# Fitting a nanobody to a PadR family regulator

This site on a PadR family transcriptional regulator from Halobacteriales poses a problem of mixed chemistry. Its helices present methionines, a proline and aromatic rings alongside acidic groups, while nearby loops offer polar side chains and backbone. A binder must cover the greasy parts without stranding the polar ones.

Target sequence: MSDPQQVTEETPQPGTEDTLQSLVSEMNGVGSTDDAEPAAQTETIVAETARALFDESTLVVDDGMIKESLPELVTTLVELRESETHGMGVMEDLERFFGADLSPGTVYPVLHDLKDDDVLSVHELVQTKEYSVEDADAACERIEEAMAQHLAFGLLFRRALEELEDLGEDPIVEF

Starting nanobody: EVQLVESGGGLVQAGGSLRLSCVASGITISNLPLAWYRQPPGNERDWVATIYGEKTRYADSVKGRFTVSRDNAKNTLYLQMNSLEPEDTATYYCWDPDNNIWGQGTLVTVSS

Co-folded model of the target and the binder:
Amino acid sequence: MSDPQQVTEETPQPGTEDTLQSLVSEMNGVGSTDDAEPAAQTETIVAETARALFDESTLVVDDGMIKESLPELVTTLVELRESETHGMGVMEDLERFFGADLSPGTVYPVLHDLKDDDVLSVHELVQTKEYSVEDADAACERIEEAMAQHLAFGLLFRRALEELEDLGEDPIVEF
Amino acid sequence: EVQLVESGGGLVQAGGSLRLSCVASGITISNLPLAWYRQPPGNERDWVATIYGEKTRYADSVKGRFTVSRDNAKNTLYLQMNSLEPEDTATYYCWDPDNNIWGQGTLVTVSS
């Protein structure tokens, strides 16, 4: 196990930009049904990601990890939602798709900051506020920076596991 | 102008109960997300409960003891607090997260 690049080439690297871009492109080419739920696109992407990375159907992520990139995750959830893009919809997505147990006082200030920074815009309905991405370039830049940092840790940890497997005879986890 | 006004706070013995009210004006609360927060003396505000539509959520520290509800006819949000403990001593606020509007608060003191 002396060359992690060979392992990487035969096993899809979790979270590589090319892999994610290919997955997102396939998702965008397959439209939602006419009666799609507000978060149908999100559900599909999360399920495919969980399956690709963990051979599971859901993602379970620690709240601390979620909070670390909460602005970028919220921006992503707003973009992926097809309707009802209000703050409580975002909170429902965080709980449903990532198991997050966050309060409104954690999530709504992030929404307000993203609006104040012109990353998101707000459309007021009669009794709710809905969000959408206003500055796509800013949103993409923020998401790419968060993605790069998480990928860096992922690749570092994958290499550490390879070193530990060299010390042990049997792998603990298969990739 | 949108206003939220809390009432019903006071001094209560440990193990007792109180019901707080938050009367809204300038908005109709039936479809709004609304939350209760509390600020213990000398500390930051802590989330207590949220209501949106028929869904309610509670902080672990109050789950099973507190109940959030609303009366759309009176445009009023309620927090029923049972089995009160000295640690529940705080100023209680209602909050409209969409509009970022806070009430002025109502003080609850729980004595042992």
């Amino acid at each position: 196990m002396s060359d992690p690049q060979q392992v990487t080439e035969e096993t899809p690297q979790p979270g590589t930009e090319d892999t994610l871009q290919s997955l997102v492109s396939e998702m965008n080419g397959v439209g939602s049904t006419d009666d799609a739920e507000p978060a149908a696109q999100t559900e599909t992407i999360v399920a495919e990601t969980a399956r690709a990375l963990f051979d599971e159907s859901t993602l379970v992520v620690d709240d601390g990890m979620i909070k670390e990139s909460l602005p970028e995750l919220v921006t992503t959830l707003v973009e992926l939602r097809e309707s009802e893009t209000h703050g409580m919809g975002v909170m429902e997505d965080l709980e449903r798709f990532f198991g997050a147990d966050l309060s409104p006082g954690t999530v709504y200030p992030v929404l307000h900051d993203l609006k104040d920074d012109d990353v998101l815009s707000v459309h007021e309905l009669v009794q709710t506020k809905e969000y959408s991405v206003e500055d796509a370039d800013a949103a993409c830049e923020r998401i790419e920076e968060a993605m790069a940092q998480h990928l860096a840790f992922g690749l570092l940890f994958r290499r550490a596991l390879e070193e530990l497997e060299d010390l042990g005879e049997d792998p603990i986890v298969e990739f | 102008e949108v206003q939220l006004v809390e009432s019903g706070g006071g001094l209560v013995q440990a193990g007792g109960s109180l019901r707080l009210s938050c009367v809204a004006s300038g908005i109709t609360i039936s479809n709004l997300p609304l939350a209760w927060y509390r600020q213990p003396p000398g500390n930051e505000r802590d989330w207590v409960a949220t209501i949106y539509g028929e869904k309610t959520r509670y902080a672990d520290s109050v789950k099973g003891r507190f109940t959030v509800s609303r009366d759309n006819a009176k445009n009023t949000l309620y927090l029923q607090m049972n089995s009160l403990e000295p640690e529940d001593t705080a100023t209680y606020y209602c909050w409209d997260p969409d509009n970022n509007i806070w009430g002025q608060g109502t003080l609850v003191t729980v004595s042992s």

Numbering runs sequentially along each chain, not by an antibody scheme. All structures and binding effects here are computed estimates that still need experimental testing. Each trial makes swaps in the parent sequence, the nanobody's best version so far.

## CDR1 and CDR3

Problem: Trial 1 makes L32S in CDR1, where leucine rests against target Q127. Which is predicted to bind more tightly, variant or parent?

Solution: Neither; they look equivalent, so the parent stays. Serine hydrogen-bonds to the Q127 backbone and binder T28 settles against that residue, perhaps offsetting the lost leucine packing.

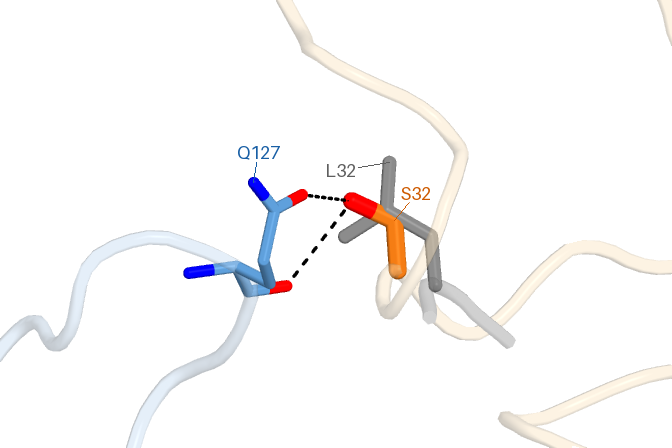
L32S beside target Q127, with the old side chain gray, the new one orange and the target blue. Dashes in these pictures mark polar contacts in a single prediction; the description keeps to bonds found in a majority of the models.

Problem: Trial 2 combines I29P and N99Q. I29 has no steady contact, and N99 hydrogen-bonds to target K129. Would you keep the variant or drop it?

Solution: Keep it; predicted binding improves, making this the parent. P29 packs against target Q127, while Q99 only grazes T128 and K129. The nanobody shifts, bringing its L32 onto target M88 and its P33 onto P104 and Y108, while framework residues Y37 and W47 lose contacts. Proline may usefully stiffen CDR1, though neither swap is isolated.

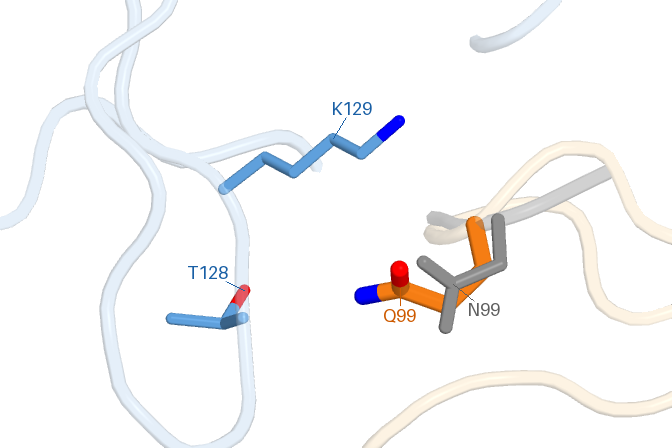
N99Q with target T128 and K129.

Problem: Trial 3 makes N100E in CDR3, where asparagine lies against target H112. How would predicted binding shift?

Solution: It would likely weaken, so the swap is discarded. Glutamate keeps the packing and adds a hydrogen bond to H112, but binder W95 leaves target P109. Stripping water from a carboxylate may cost more than the bond repays.

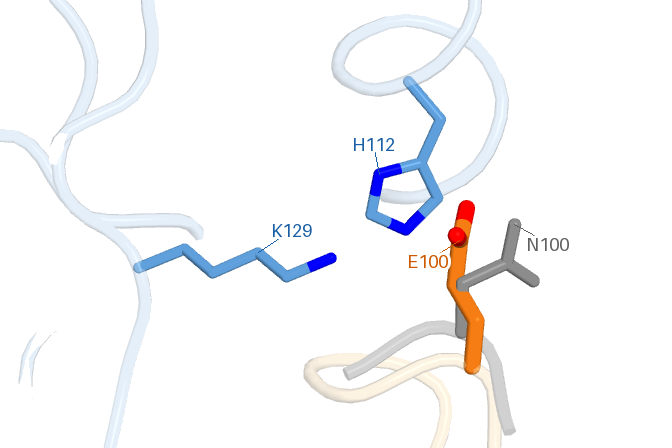
N100E with target H112 and K129.

Problem: Trial 4 pairs P97M with N100D. P97 packs against target Y108 and bonds through its backbone to H112, which N100 also touches. Do the swaps affect predicted binding at all?

Solution: Yes, they weaken it greatly, and both are dropped. The old contacts survive and methionine also reaches target M88 and P104, but the nanobody moves and its L32 and P33 lose packing. Methionine may compete with CDR1 for that surface, and the new charge may contribute.

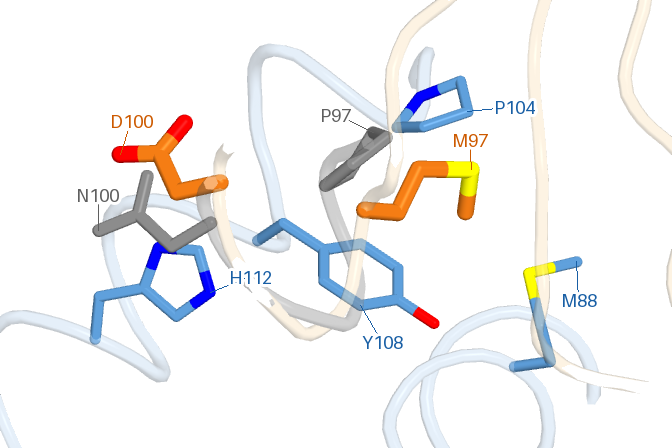
P97M and N100D with target M88, P104, Y108 and H112.

Problem: Trial 5 makes D98E. The aspartate touches target Y108 and hydrogen-bonds to T128. Is this bad news for predicted binding?

Solution: Yes, it suffers, and D98 stays. Glutamate adds hydrogen bonds to target Y108 and the K129 backbone, while binder L32 leaves M88. The new bonds do not explain the decline; the longer side chain may be costlier to hold still.

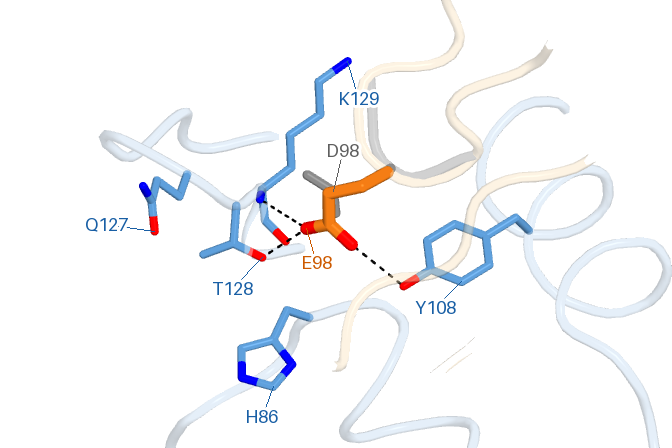
D98E with target Y108, T128 and K129.

## The methionine patch and its acidic rim

Problem: Trial 6 combines P33G and K55R. P33 sits against target M88, P104 and Y108, and K55 forms a salt bridge with E95. Would the swaps strengthen the modelled grip?

Solution: No, they weaken it sharply and are rejected. In a shifted pose, glycine scarcely reaches target M88 and arginine pairs with E92. Since a salt bridge remains, losing proline's nonpolar ring and rigidity is the likelier cause, though it is not tested separately.

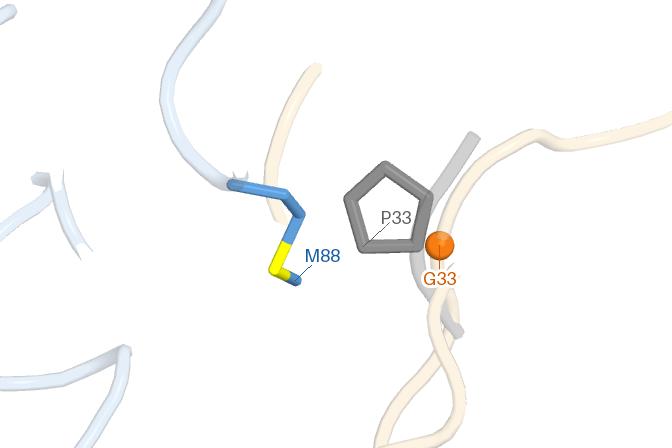
P33G near target M88, with the old binder laid onto the new pose.

Problem: Trial 7 makes P97M alone, replacing the proline against target Y108 and H112. Does variant or parent bind more tightly in the prediction?

Solution: The parent does, and it stays. Methionine again spreads onto target M88 and P104 as the pose shifts and binder L32 and P33 lose packing. This swap is unfavorable even without N100D, perhaps because it loosens CDR3 or crowds its neighbors.

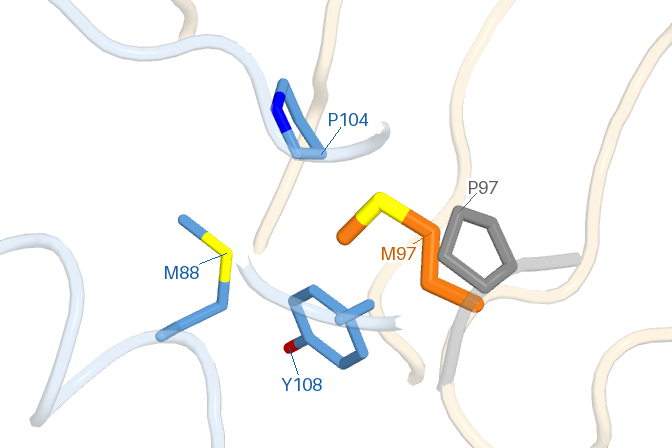
P97M with target M88, P104 and Y108.

Problem: Trial 8 makes Y52F in CDR2, where tyrosine covers target M88 and P104. Keep it or drop it?

Solution: Drop it; predicted binding suffers. Phenylalanine lies against target H86 and M88, and the nanobody's shift costs L32 and P33 contacts. The tyrosine shows no hydrogen bond to the target in this parent, so the missing hydroxyl offers no simple explanation.

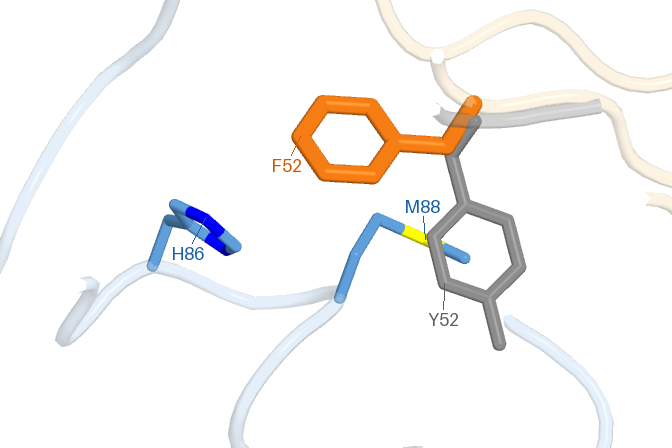
Y52F with target H86 and M88, the old binder laid onto the new pose.

Problem: Trial 9 joins K55Y and N100G. K55 pairs with target E95, and N100 touches H112. How would predicted binding respond?

Solution: It would likely weaken a great deal, and the parent stands. No reliable pose emerges, so the new contacts are unknown. Removing a positive charge near an acidic helix could hurt, as could a more flexible CDR3.

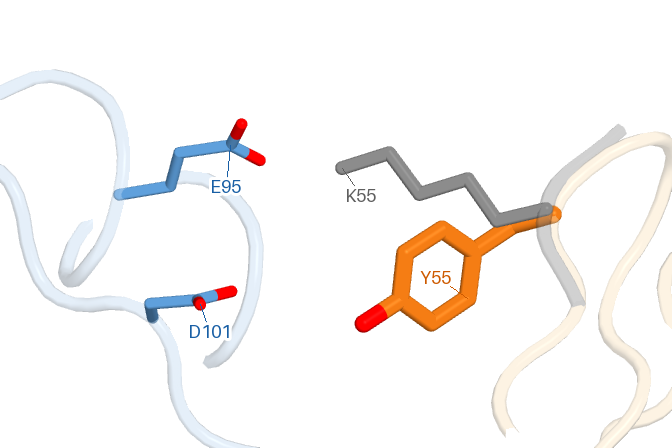
K55Y near target E95 and D101, with the variant laid onto the earlier design's pose.

Problem: Trial 10 combines Y52W and R57G. Y52 packs against target M88 and P104, while R57 touches S103 and forms a salt bridge with D101. Does predicted binding change at all?

Solution: Not really, and neither swap is carried forward. Tryptophan spans target M91, S103 and P104, whereas glycine makes no lasting contact. The broader ring may compensate for the lost salt bridge.

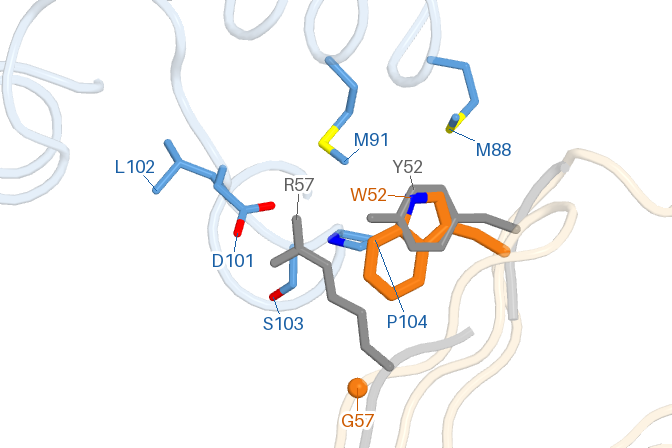
Y52W and R57G with target M88, M91, D101, S103 and P104.

Problem: Trial 11 pairs I27V with Y52L. I27 brushes target Q127, and Y52 rests on M88 and P104. Is this bad news for predicted binding?

Solution: No, it is neutral news, and the parent remains. Valine has no steady contact, leucine meets target H86, M88 and T128, and the shifted pose lets binder S30 hydrogen-bond to Q127. An aromatic ring seems dispensable at 52 in this combination, though the contacts do not explain why phenylalanine fares worse.

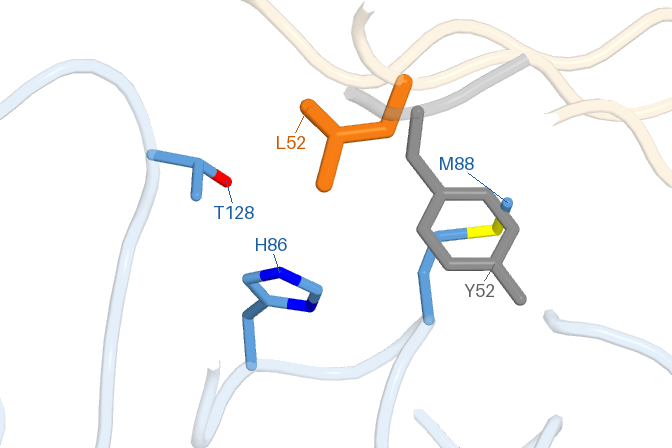
Y52L with target H86, M88 and T128, the old binder laid onto the new pose.

Problem: Trial 12 combines P33L and N100D. P33 contacts target M88, P104 and Y108, and N100 contacts H112. Would the modelled grip strengthen?

Solution: No, it weakens markedly, and both swaps are dropped. Leucine keeps target M88 and Y108 but loses P104, while aspartate stays against H112. The pose changes, pulling binder P29 off Q127. Proline's shape may matter at 33, but an acid at 100 is also suspect.

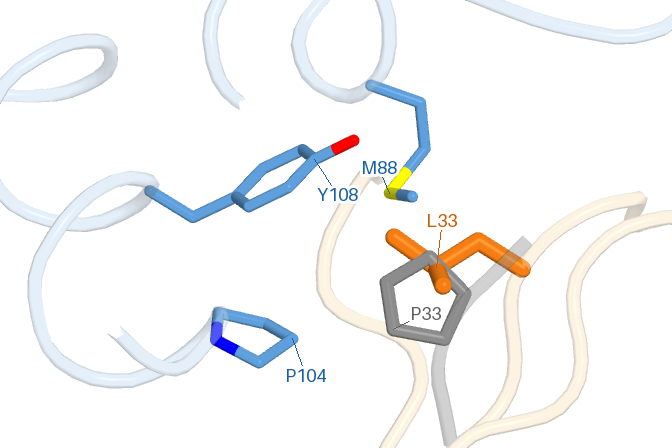
P33L with target M88, P104 and Y108.

## Around the target's Q127 loop

Problem: Trial 13 makes Q99H, where glutamine only skims target T128 and K129. Which has the tighter predicted binding, variant or parent?

Solution: The parent, so it is retained. Histidine hydrogen-bonds to target E124, but the nanobody shifts and its L32 and P33 lose packing. The new bond apparently does not repay that rearrangement.

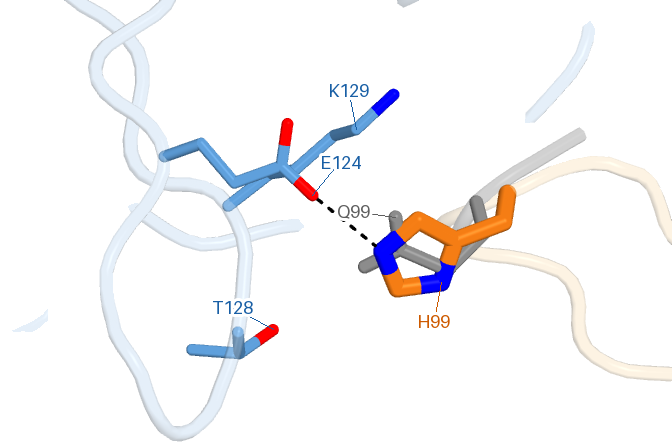
Q99H with target E124, T128 and K129.

Problem: Trial 14 makes P29V, replacing the proline against target Q127. Would you keep it or drop it?

Solution: Drop it; predicted binding falls steeply. Valine makes no steady contact, the pose shifts, and binder L32 and P33 again lose packing. Like the original isoleucine, valine lacks the ring that probably shapes CDR1 for this surface.

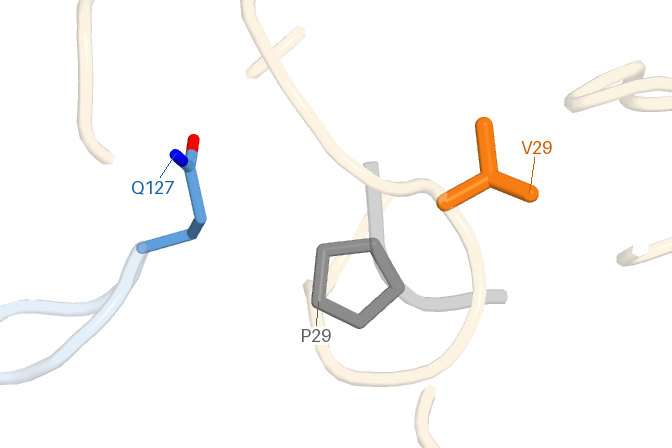
P29V near target Q127.

Problem: Trial 15 makes N31P, where asparagine has only a faint contact with target M88. How would predicted binding shift?

Solution: It would probably strengthen, and the variant becomes the parent. P31 itself merely grazes target Q127, and binder L32 and P33 leave M88. In the new pose, however, binder P29 reaches V126, and the backbones of S30 and L32 hydrogen-bond to Q127. Proline probably helps by positioning its neighbors' backbone.

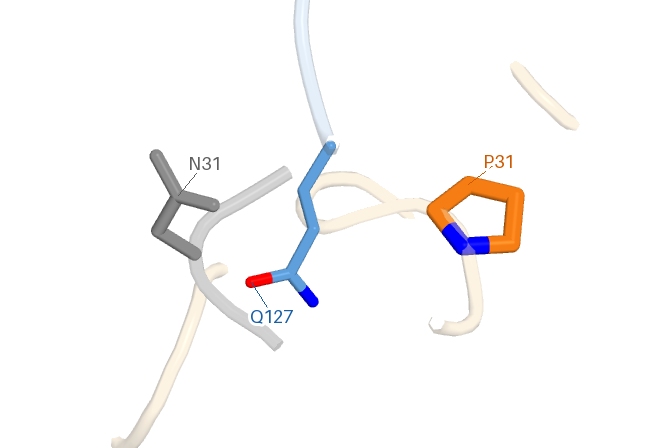
N31P near target Q127, with the old binder laid onto the new pose.

Problem: Trial 16 makes P97M in this new parent, where P97 still meets target Y108 and H112. Does it affect predicted binding?

Solution: Yes, it weakens it greatly, and proline stays. Methionine adds packing on target P104 and G105, but binder P29 leaves V126 and S30 loses its bond to Q127. As before, extra bulk here seems to disturb CDR1.

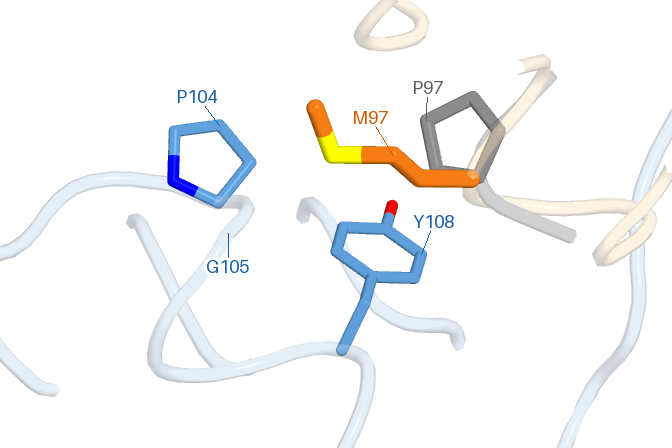
P97M with target P104, G105 and Y108.

Problem: Trial 17 combines S30L and Q99N. S30 bonds to target Q127 through its backbone, and Q99 hardly touches K129. Is this bad news for predicted binding?

Solution: No, good news: it rises, giving a new parent. L30 preserves the backbone bond, the restored N99 hydrogen-bonds to target K129, and binder Y52 gains a hydrogen bond to T128. The shorter amide may suit K129 better, though the credit cannot be divided between the swaps.

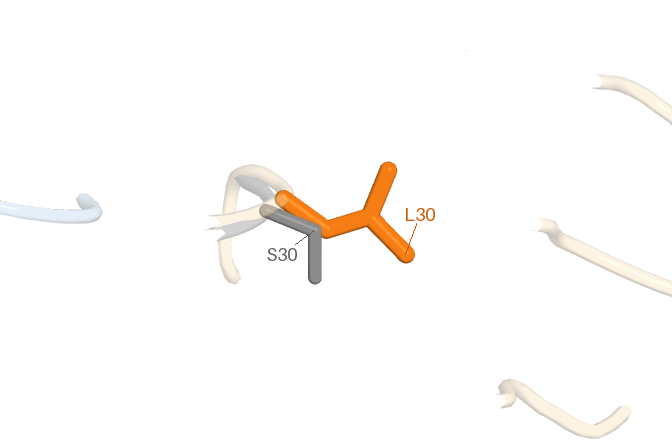
S30L, with no target residue close enough to be drawn.

Problem: Trial 18 pairs P97L with D98N. P97 meets target Y108 and H112, while D98 hydrogen-bonds to T128 and the K129 backbone. Would the modelled grip strengthen?

Solution: No, it weakens severely, and both are discarded. Leucine adds contact with target P104, but asparagine loses the bonds to T128 and the K129 backbone, keeping its packing on K129 and its own backbone bond. Losing the proline ring, the carboxylate or both could explain this.

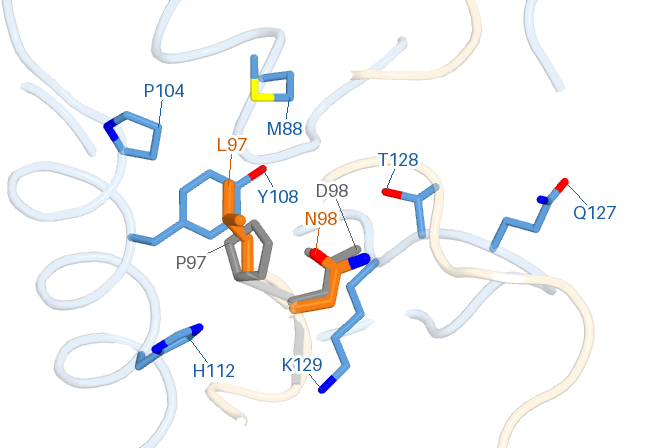
P97L and D98N with target P104, Y108, H112, T128 and K129.

## What this target wants

The best design comes from trial 17 and carries I29P, S30L and N31P, with position 99 back at asparagine. It is predicted to bind far better than the start, with a confidently modelled interface.

Final nanobody: EVQLVESGGGLVQAGGSLRLSCVASGITPLPLPLAWYRQPPGNERDWVATIYGEKTRYADSVKGRFTVSRDNAKNTLYLQMNSLEPEDTATYYCWDPDNNIWGQGTLVTVSS

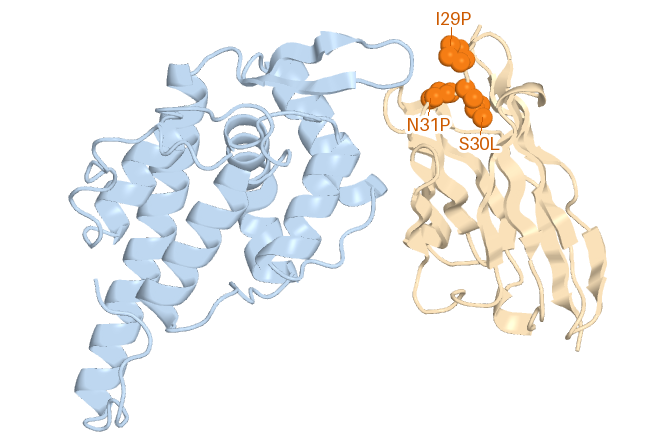
The final complex, with the target pale blue, the binder pale orange and side chains that differ from the start as orange spheres.

The predictions favor a stiff CDR1, with prolines at 29 and 31 and the backbone of 30 and 32 bonding to target Q127. In CDR3 they favor compact P97 against target Y108, short acidic D98 at T128 and K129, and neutral amides at 99 and 100, facing K129 and H112.

The binder's T50, Y52, W47 and W95 cover the target's nonpolar surface around M88 and P104. Binder Y37 hydrogen-bonds to target S103 and G105, Y52 to H86 and T128, and R57 pairs with E95, although 52 and 57 tolerate some combined changes.

The predictions argue against larger side chains at 97, glutamate at 98 or 100, histidine at 99 and phenylalanine at 52. Replacing P33 or K55, or putting aspartate at 100, also fares poorly, though only paired swaps test these. Above all, they discourage adding a local contact at the expense of how the neighboring loops sit.